The target is a plasmid stabilization protein from Pseudomonadota.

Target sequence: MKLSYEFNPIAEIELEQAVEYYESLLPGKGQELLDVAEEAIDFICTHPEASECRRGNIRSKVLLPAHRWHYTIHYRIKGEMILILAFAHQKQQPYYWLSRQ

Starting antibody Fv, with heavy (HC) and light (LC) chains each numbered sequentially: VH: DVQLQESGPSLVKPSQTLSLTCSVTGDTIALNSWSWIRKFPGNRLEYMGYVSFDGVIGYNPSLKSRISITRDTSKNQYYLDLNSVTTEDTATYYCANSDGEYWGQGTLVTVSA VL: DIVLTQSPATLSVTPGNSVSLSCRASQSIEKYLHWYQQKSHESPRLLIKYASERASGIPSRFRGRGRGTRFRLSINSVETEDFGMYFCQQVYGQNLTFGGGTKLEIK

All structures and binding changes here come from computational prediction, and none is measured.

## HC Leu31 to Phe

HC Leu31, in CDR-H1, rests against target Leu25 and Leu26 and is replaced by Phe. All told, the mutant is predicted to bind no differently from the parent sequence. The ring keeps only the Leu26 contact, suggesting that extra bulk adds little at this hydrophobic patch.

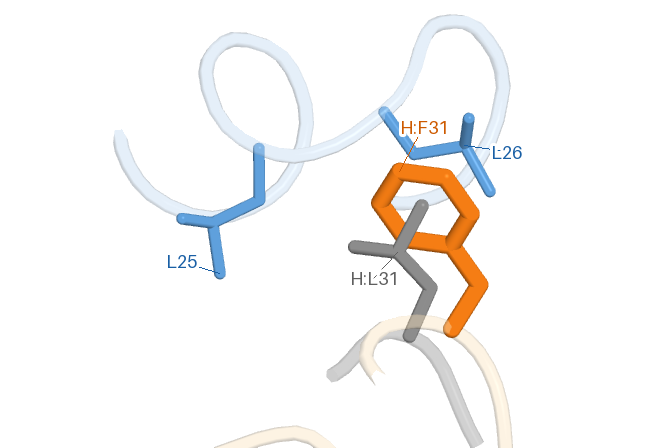
HC Leu31 to Phe, with the old side chain in gray, the new one in orange, and target Leu25 and Leu26 in blue. The close-ups each come from a single predicted structure, whose polar contacts are dashed; a bond that most other predictions lack is treated as absent in the text.

## HC Ser52 to Ala

HC Ser52, in CDR-H2, only grazes target His67 and His70. What its replacement by Ala does to predicted binding is essentially nothing. Ala grazes the same histidines, so the hydroxyl appears dispensable here.

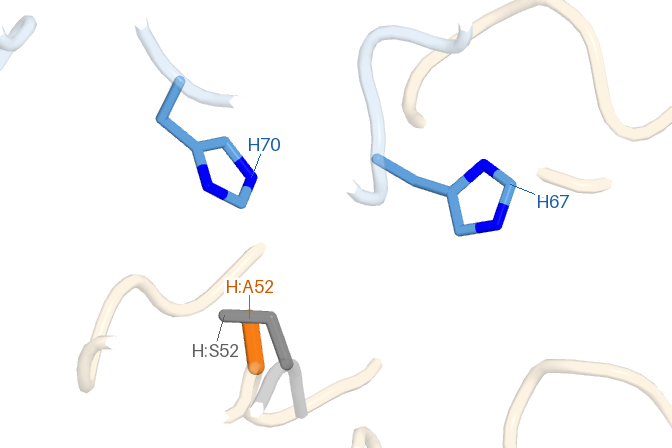
HC Ser52 to Ala, with target His67 and His70.

## LC Tyr50 to Phe

LC Tyr50, in CDR-L2, lightly brushes target Pro65 and is changed to Phe. Computed affinity stands level with that of the parent sequence. Phe makes no consistent target contact, but there is probably little to lose in this pose.

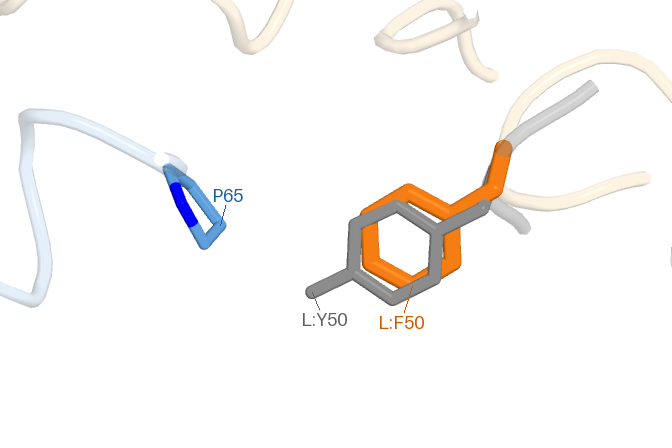
LC Tyr50 to Phe, with target Pro65.

## HC Phe53 to Ser

HC Phe53, in CDR-H2, lies against target Tyr22, Lys29 and Trp69. Carrying Ser instead, the antibody is predicted to bind about as well as the parent sequence. Ser retains only a faint contact with Lys29, implying that the ring contributes little net benefit despite its reach.

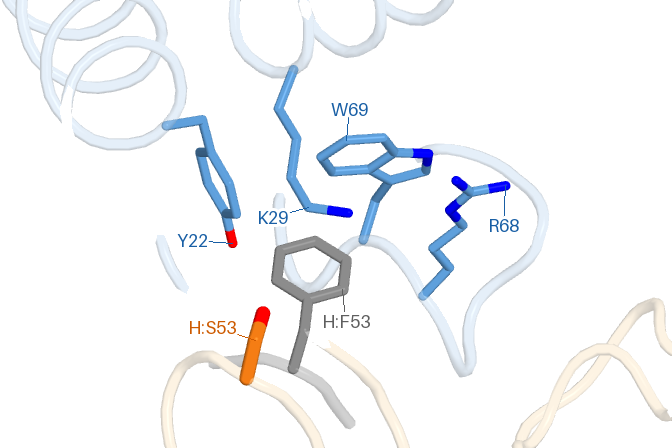
HC Phe53 to Ser, with target Tyr22, Lys29, Arg68 and Trp69.

## HC Leu31 to Ala, HC Phe53 to Ile, LC Gly93 to Thr

HC Leu31, against target Leu25 and Leu26, becomes Ala; HC Phe53, against Tyr22, Lys29 and Trp69, becomes Ile; and LC Gly93, grazing Ala66 and His67 from CDR-L3, becomes Thr. Against the target, this mutant is predicted to perform better, and it becomes the parent sequence.

HC Ala31 keeps the Leu26 contact, HC Ile53 meets Tyr22, Leu25 and Lys29, and LC Thr93 brushes His67. The branched Ile may fit this face of the target helix better than a flat ring, although this mutant cannot separate the replacements.

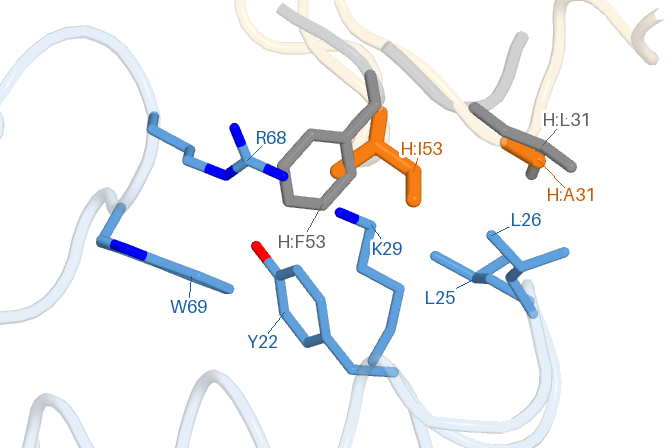
HC Phe53 to Ile and HC Leu31 to Ala, with target Tyr22, Leu25, Leu26, Lys29, Arg68 and Trp69.

## HC Asp54 to Tyr, HC Val56 to Met

In CDR-H2, HC Asp54 becomes Tyr and HC Val56 becomes Met. The Asp touches target Tyr21 and Tyr22 and hydrogen-bonds to Tyr22, His70 and His89, while the Val lies against His70 and Lys91. Modeling suggests a large loss of affinity relative to the parent sequence. No reliable binding pose emerges. A bulky ring probably cannot reproduce the compact carboxylate's hydrogen bonds, though the Met may also contribute.

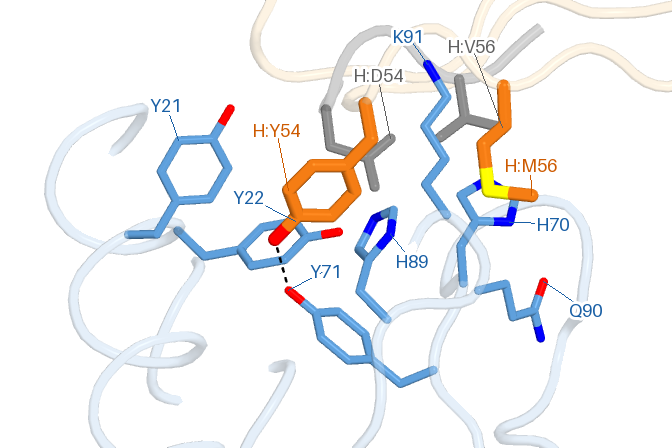
HC Asp54 to Tyr and HC Val56 to Met, with target Tyr21, Tyr22, His70, His89 and Lys91.

## HC Ala31 to Leu, HC Ser98 to Val

HC Ala31, touching target Leu26, reverts to Leu, and HC Ser98 in CDR-H3, now only grazing His67, becomes Val. All told, the mutant is predicted to bind more strongly than the parent sequence, and both replacements are carried forward.

HC Leu31 meets Leu25 and HC Val98 sits against His67, while HC Ile53 loses Lys29 and HC Asp54 no longer nestles against Tyr22. Better nonpolar cover of Leu25 and the His67 ring could explain the gain, but neither replacement is tested alone.

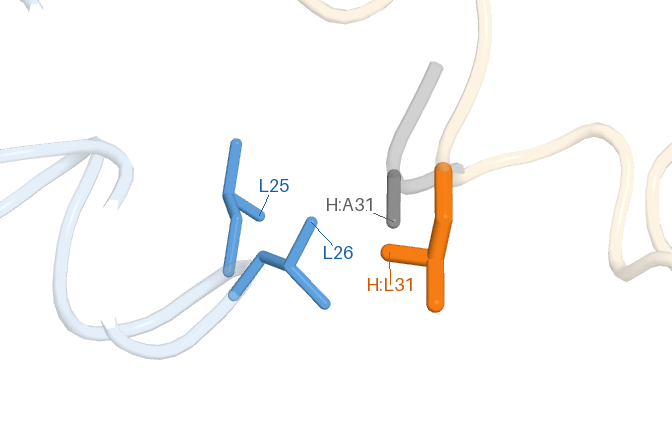
HC Ala31 to Leu, with target Leu25 and Leu26.

## HC Leu31 to Val, HC Tyr50 to Met, HC Val56 to Thr

HC Leu31, against target Leu25, becomes Val. HC Tyr50 in CDR-H2, which touches His67 and hydrogen-bonds to His70, becomes Met. HC Val56, against His70 and Lys91, becomes Thr. What these replacements do to predicted binding, relative to the parent sequence, is reduce it sharply.

HC Val31 hardly reaches Leu25, HC Thr56 keeps its neighbors, and HC Met50 touches His67 but has no hydroxyl for His70. Hydrogen bonds from HC Asp54 to His70 and between the LC Tyr92 and target Ala66 backbones also disappear. HC Ser52 and LC Gln94 bond to His70 instead, apparently without compensating. Disturbed bonding around His70 is a plausible cause, though no single replacement can be blamed.

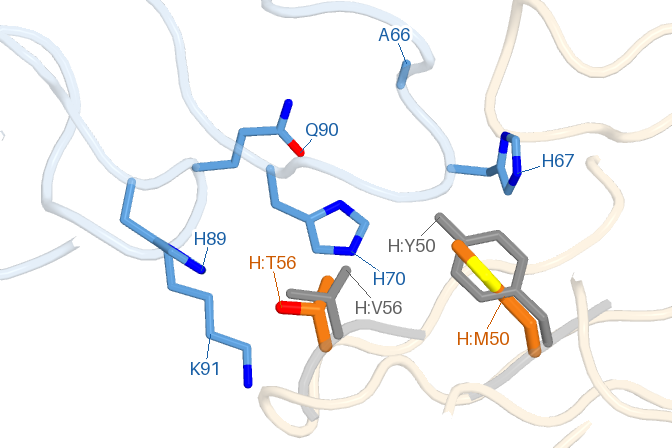
HC Val56 to Thr and HC Tyr50 to Met, with target His67, His70 and Lys91.

## LC Tyr32 to Trp, LC Tyr50 to Ile, LC Thr93 to Tyr

LC Tyr32 in CDR-L1, covering target Leu64 and Pro65, becomes Trp. LC Tyr50, now hydrogen-bonded to Arg68, becomes Ile, and LC Thr93, skimming Ala66 and His67, becomes Tyr. Computed affinity stands far below that of the parent sequence. The complex cannot be modeled with confidence. The larger rings may crowd the target loop, and Ile cannot preserve the Arg68 bond, but their shares are unresolved.

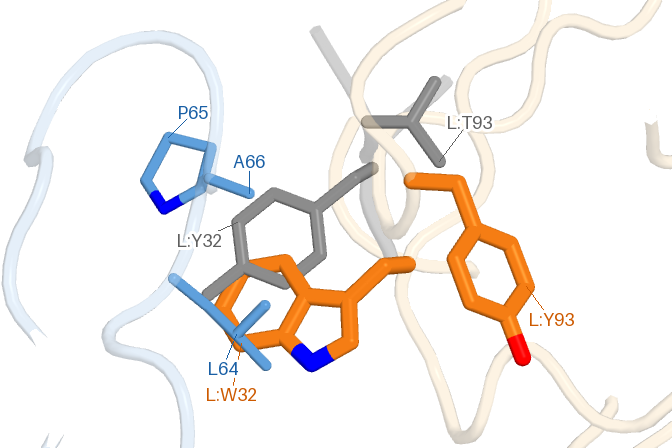
LC Tyr32 to Trp and LC Thr93 to Tyr, with target Leu64, Pro65 and Ala66.

## HC Asp54 to Asn, LC Glu30 to Trp, LC Leu96 to Thr

HC Asp54, hydrogen-bonded to target Tyr22, His70 and His89, becomes Asn. LC Glu30 in CDR-L1, grazing Leu64, becomes Trp, and LC Leu96 in CDR-L3, against His67, becomes Thr. Carrying these replacements, the antibody is predicted to be a much weaker binder than the parent sequence. Its placement on the target is uncertain. Asn removes the charge and turns an acceptor into a donor, which may upset the hydrogen bonds; reduced cover of His67 or the bulky Trp could matter as well.

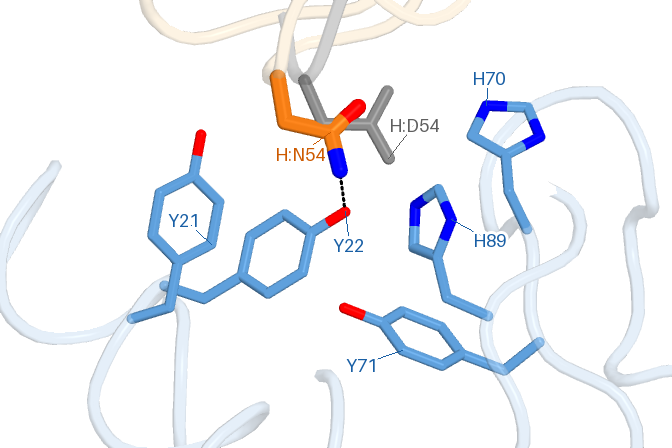
HC Asp54 to Asn, with target Tyr21, Tyr22, His70 and His89.

## LC Gln94 to Thr

LC Gln94, in CDR-L3, lies against target Ala66 and hydrogen-bonds to its backbone and to Gln90. With Thr here, the mutant is predicted to perform far worse than the parent sequence.

Thr still touches Ala66 but makes neither bond. HC Tyr50 also loses its bond to His70, and the backbones of LC Val91 and LC Tyr92 lose theirs to His67 and Ala66, although LC Glu30 gains a salt bridge to Lys61. The long amide side chain likely holds CDR-L3 in register with the target loop.

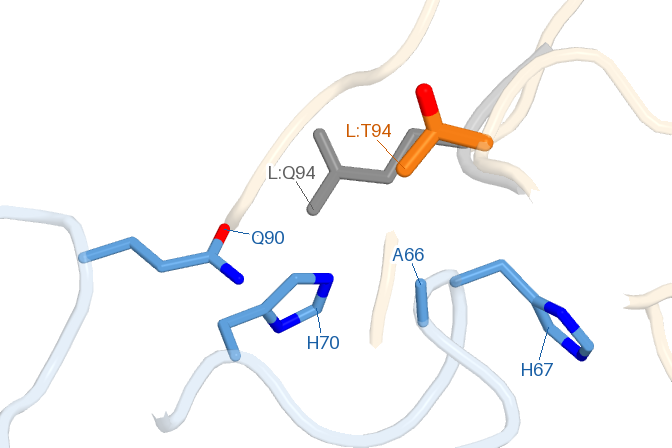
LC Gln94 to Thr, with target Ala66, His67, His70 and Gln90.

## HC Gly55 to Glu

HC Gly55, in CDR-H2, hydrogen-bonds through its backbone to target Lys91. Modeling suggests that, upon replacement by Glu, the antibody gains affinity, and this mutant becomes the parent sequence. The backbone bond persists, while that between LC Tyr92 and Ala66 is lost. A negative charge near Lys91 may help, but no salt bridge appears and the contacts do not explain the gain.

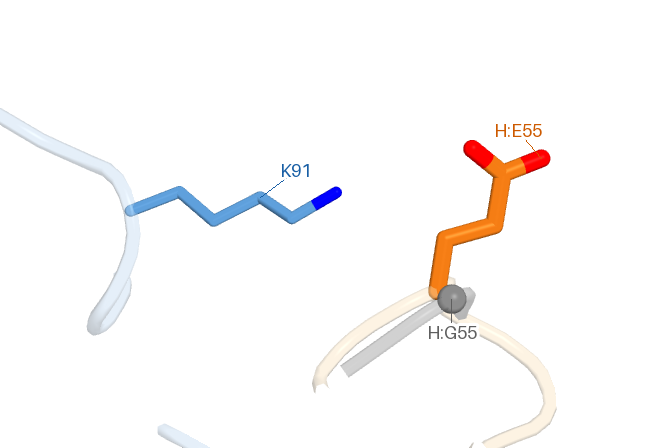
HC Gly55 to Glu, with target Lys91.

## HC Ile53 to Phe

HC Ile53, resting against target Leu25, reverts to Phe. All told, the mutant is predicted to bind much more weakly than the parent sequence. Phe touches both Tyr22 and Leu25, yet LC Gln94 loses its bond to the Ala66 backbone. The ring may shift the whole antibody slightly. Since Phe and Ser are interchangeable in the starting design, the ring seems unhelpful there and costly in this background.

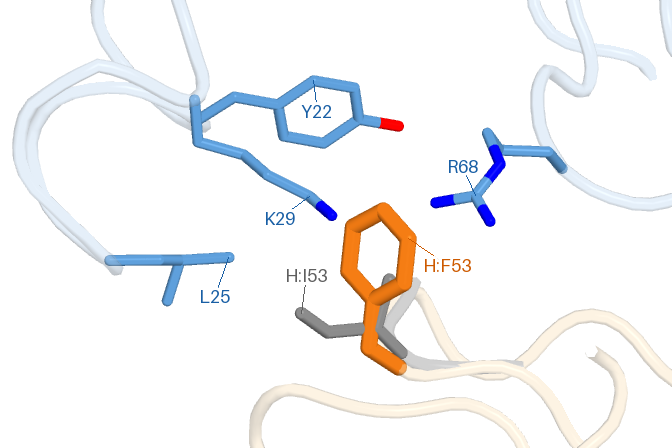
HC Ile53 to Phe, with target Tyr22, Leu25, Lys29 and Arg68.

## LC Tyr92 to Ile

LC Tyr92, in CDR-L3, lies against target Leu64 and is replaced by Ile. What this does to predicted binding is improve it, and the mutant becomes the parent sequence. Ile keeps the Leu64 contact and restores the backbone-to-backbone hydrogen bond with Ala66. The smaller aliphatic side chain probably lets the two loops settle together.

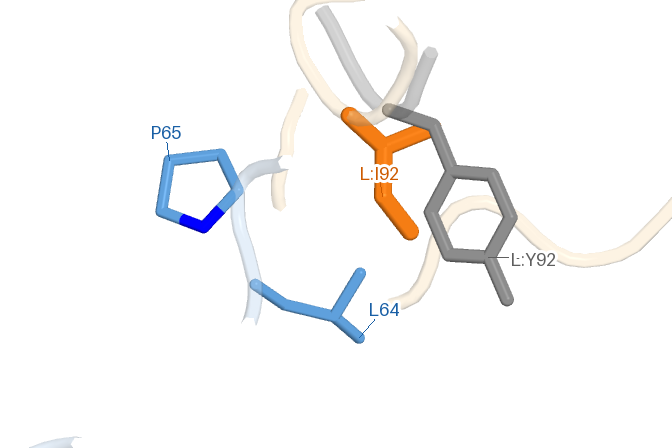
LC Tyr92 to Ile, with target Leu64 and Pro65.

## HC Val98 to Leu

HC Val98, against target His67, is lengthened to Leu. Computed affinity stands below that of the parent sequence. Leu still meets His67, and the LC Thr93 backbone gains a hydrogen bond to that histidine, but LC Tyr50 loses its bond to Arg68. The longer side chain may displace the target loop slightly.

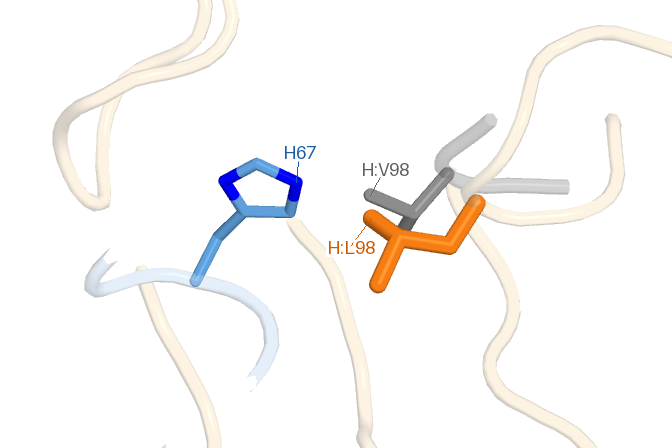
HC Val98 to Leu, with target His67.

## HC Val56 to Tyr

HC Val56 lies against target His70 and Lys91. Carrying Tyr instead, the antibody is predicted to be no different a binder from the parent sequence, which is retained. Tyr keeps both contacts, while the HC Glu55 backbone loses its bond to Lys91. The site appears to have room for a ring without rewarding it.

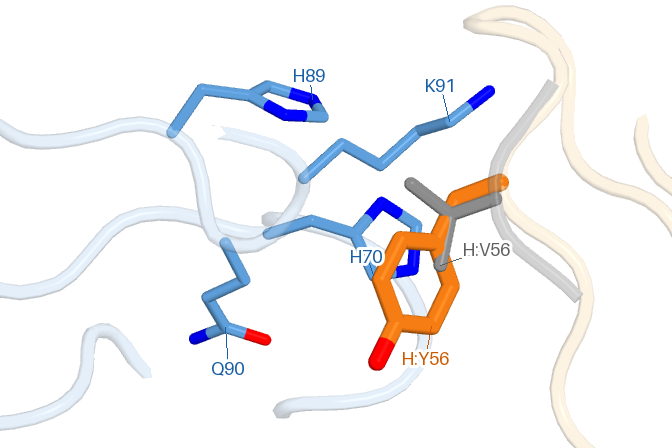
HC Val56 to Tyr, with target His70, His89, Gln90 and Lys91.

## Final design and target preferences

The best design overall is the LC Tyr92 to Ile mutant, which also carries HC Phe53 to Ile, HC Gly55 to Glu, HC Ser98 to Val and LC Gly93 to Thr. Its interface is confidently modeled, and its predicted binding is far better than that of the starting design.

Final sequence: VH: DVQLQESGPSLVKPSQTLSLTCSVTGDTIALNSWSWIRKFPGNRLEYMGYVSIDEVIGYNPSLKSRISITRDTSKNQYYLDLNSVTTEDTATYYCANVDGEYWGQGTLVTVSA VL: DIVLTQSPATLSVTPGNSVSLSCRASQSIEKYLHWYQQKSHESPRLLIKYASERASGIPSRFRGRGRGTRFRLSINSVETEDFGMYFCQQVITQNLTFGGGTKLEIK

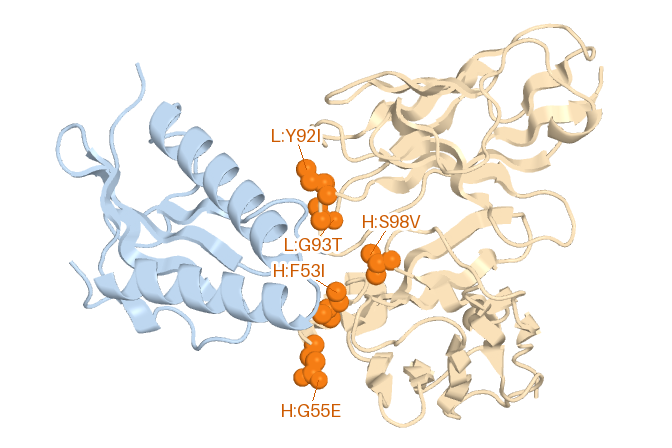
The whole final complex, with the target in pale blue, the antibody in pale orange, and side chains that differ from the start as orange spheres.

The predictions favor a close fit around the target loop from Leu64 to His70. HC Tyr50, HC Val98 and LC Leu96 surround His67, while LC Tyr32 and LC Ile92 cover Leu64. Compact, branched hydrophobic side chains are preferred at LC 92 and HC 98, and also at HC 53, near the target helix where HC Leu31 meets Leu25.

The favored polar groups are the LC Gln94 amide for target Ala66 and Gln90, the HC Asp54 carboxylate for Tyr22, His70 and His89, and the HC Tyr50 hydroxyl for His70, although the last two are only ever replaced alongside other residues. HC Asp99 and LC Tyr50 engage Arg68, and the CDR-L3 backbone bonds to Ala66 and His67. Glu is favored over Gly at HC 55, while HC 56 accepts Val or Tyr.

The predictions argue against shortening LC Gln94, returning a ring to HC 53, lengthening HC Val98, and combinations that remove these polar groups or add bulk along the target loop.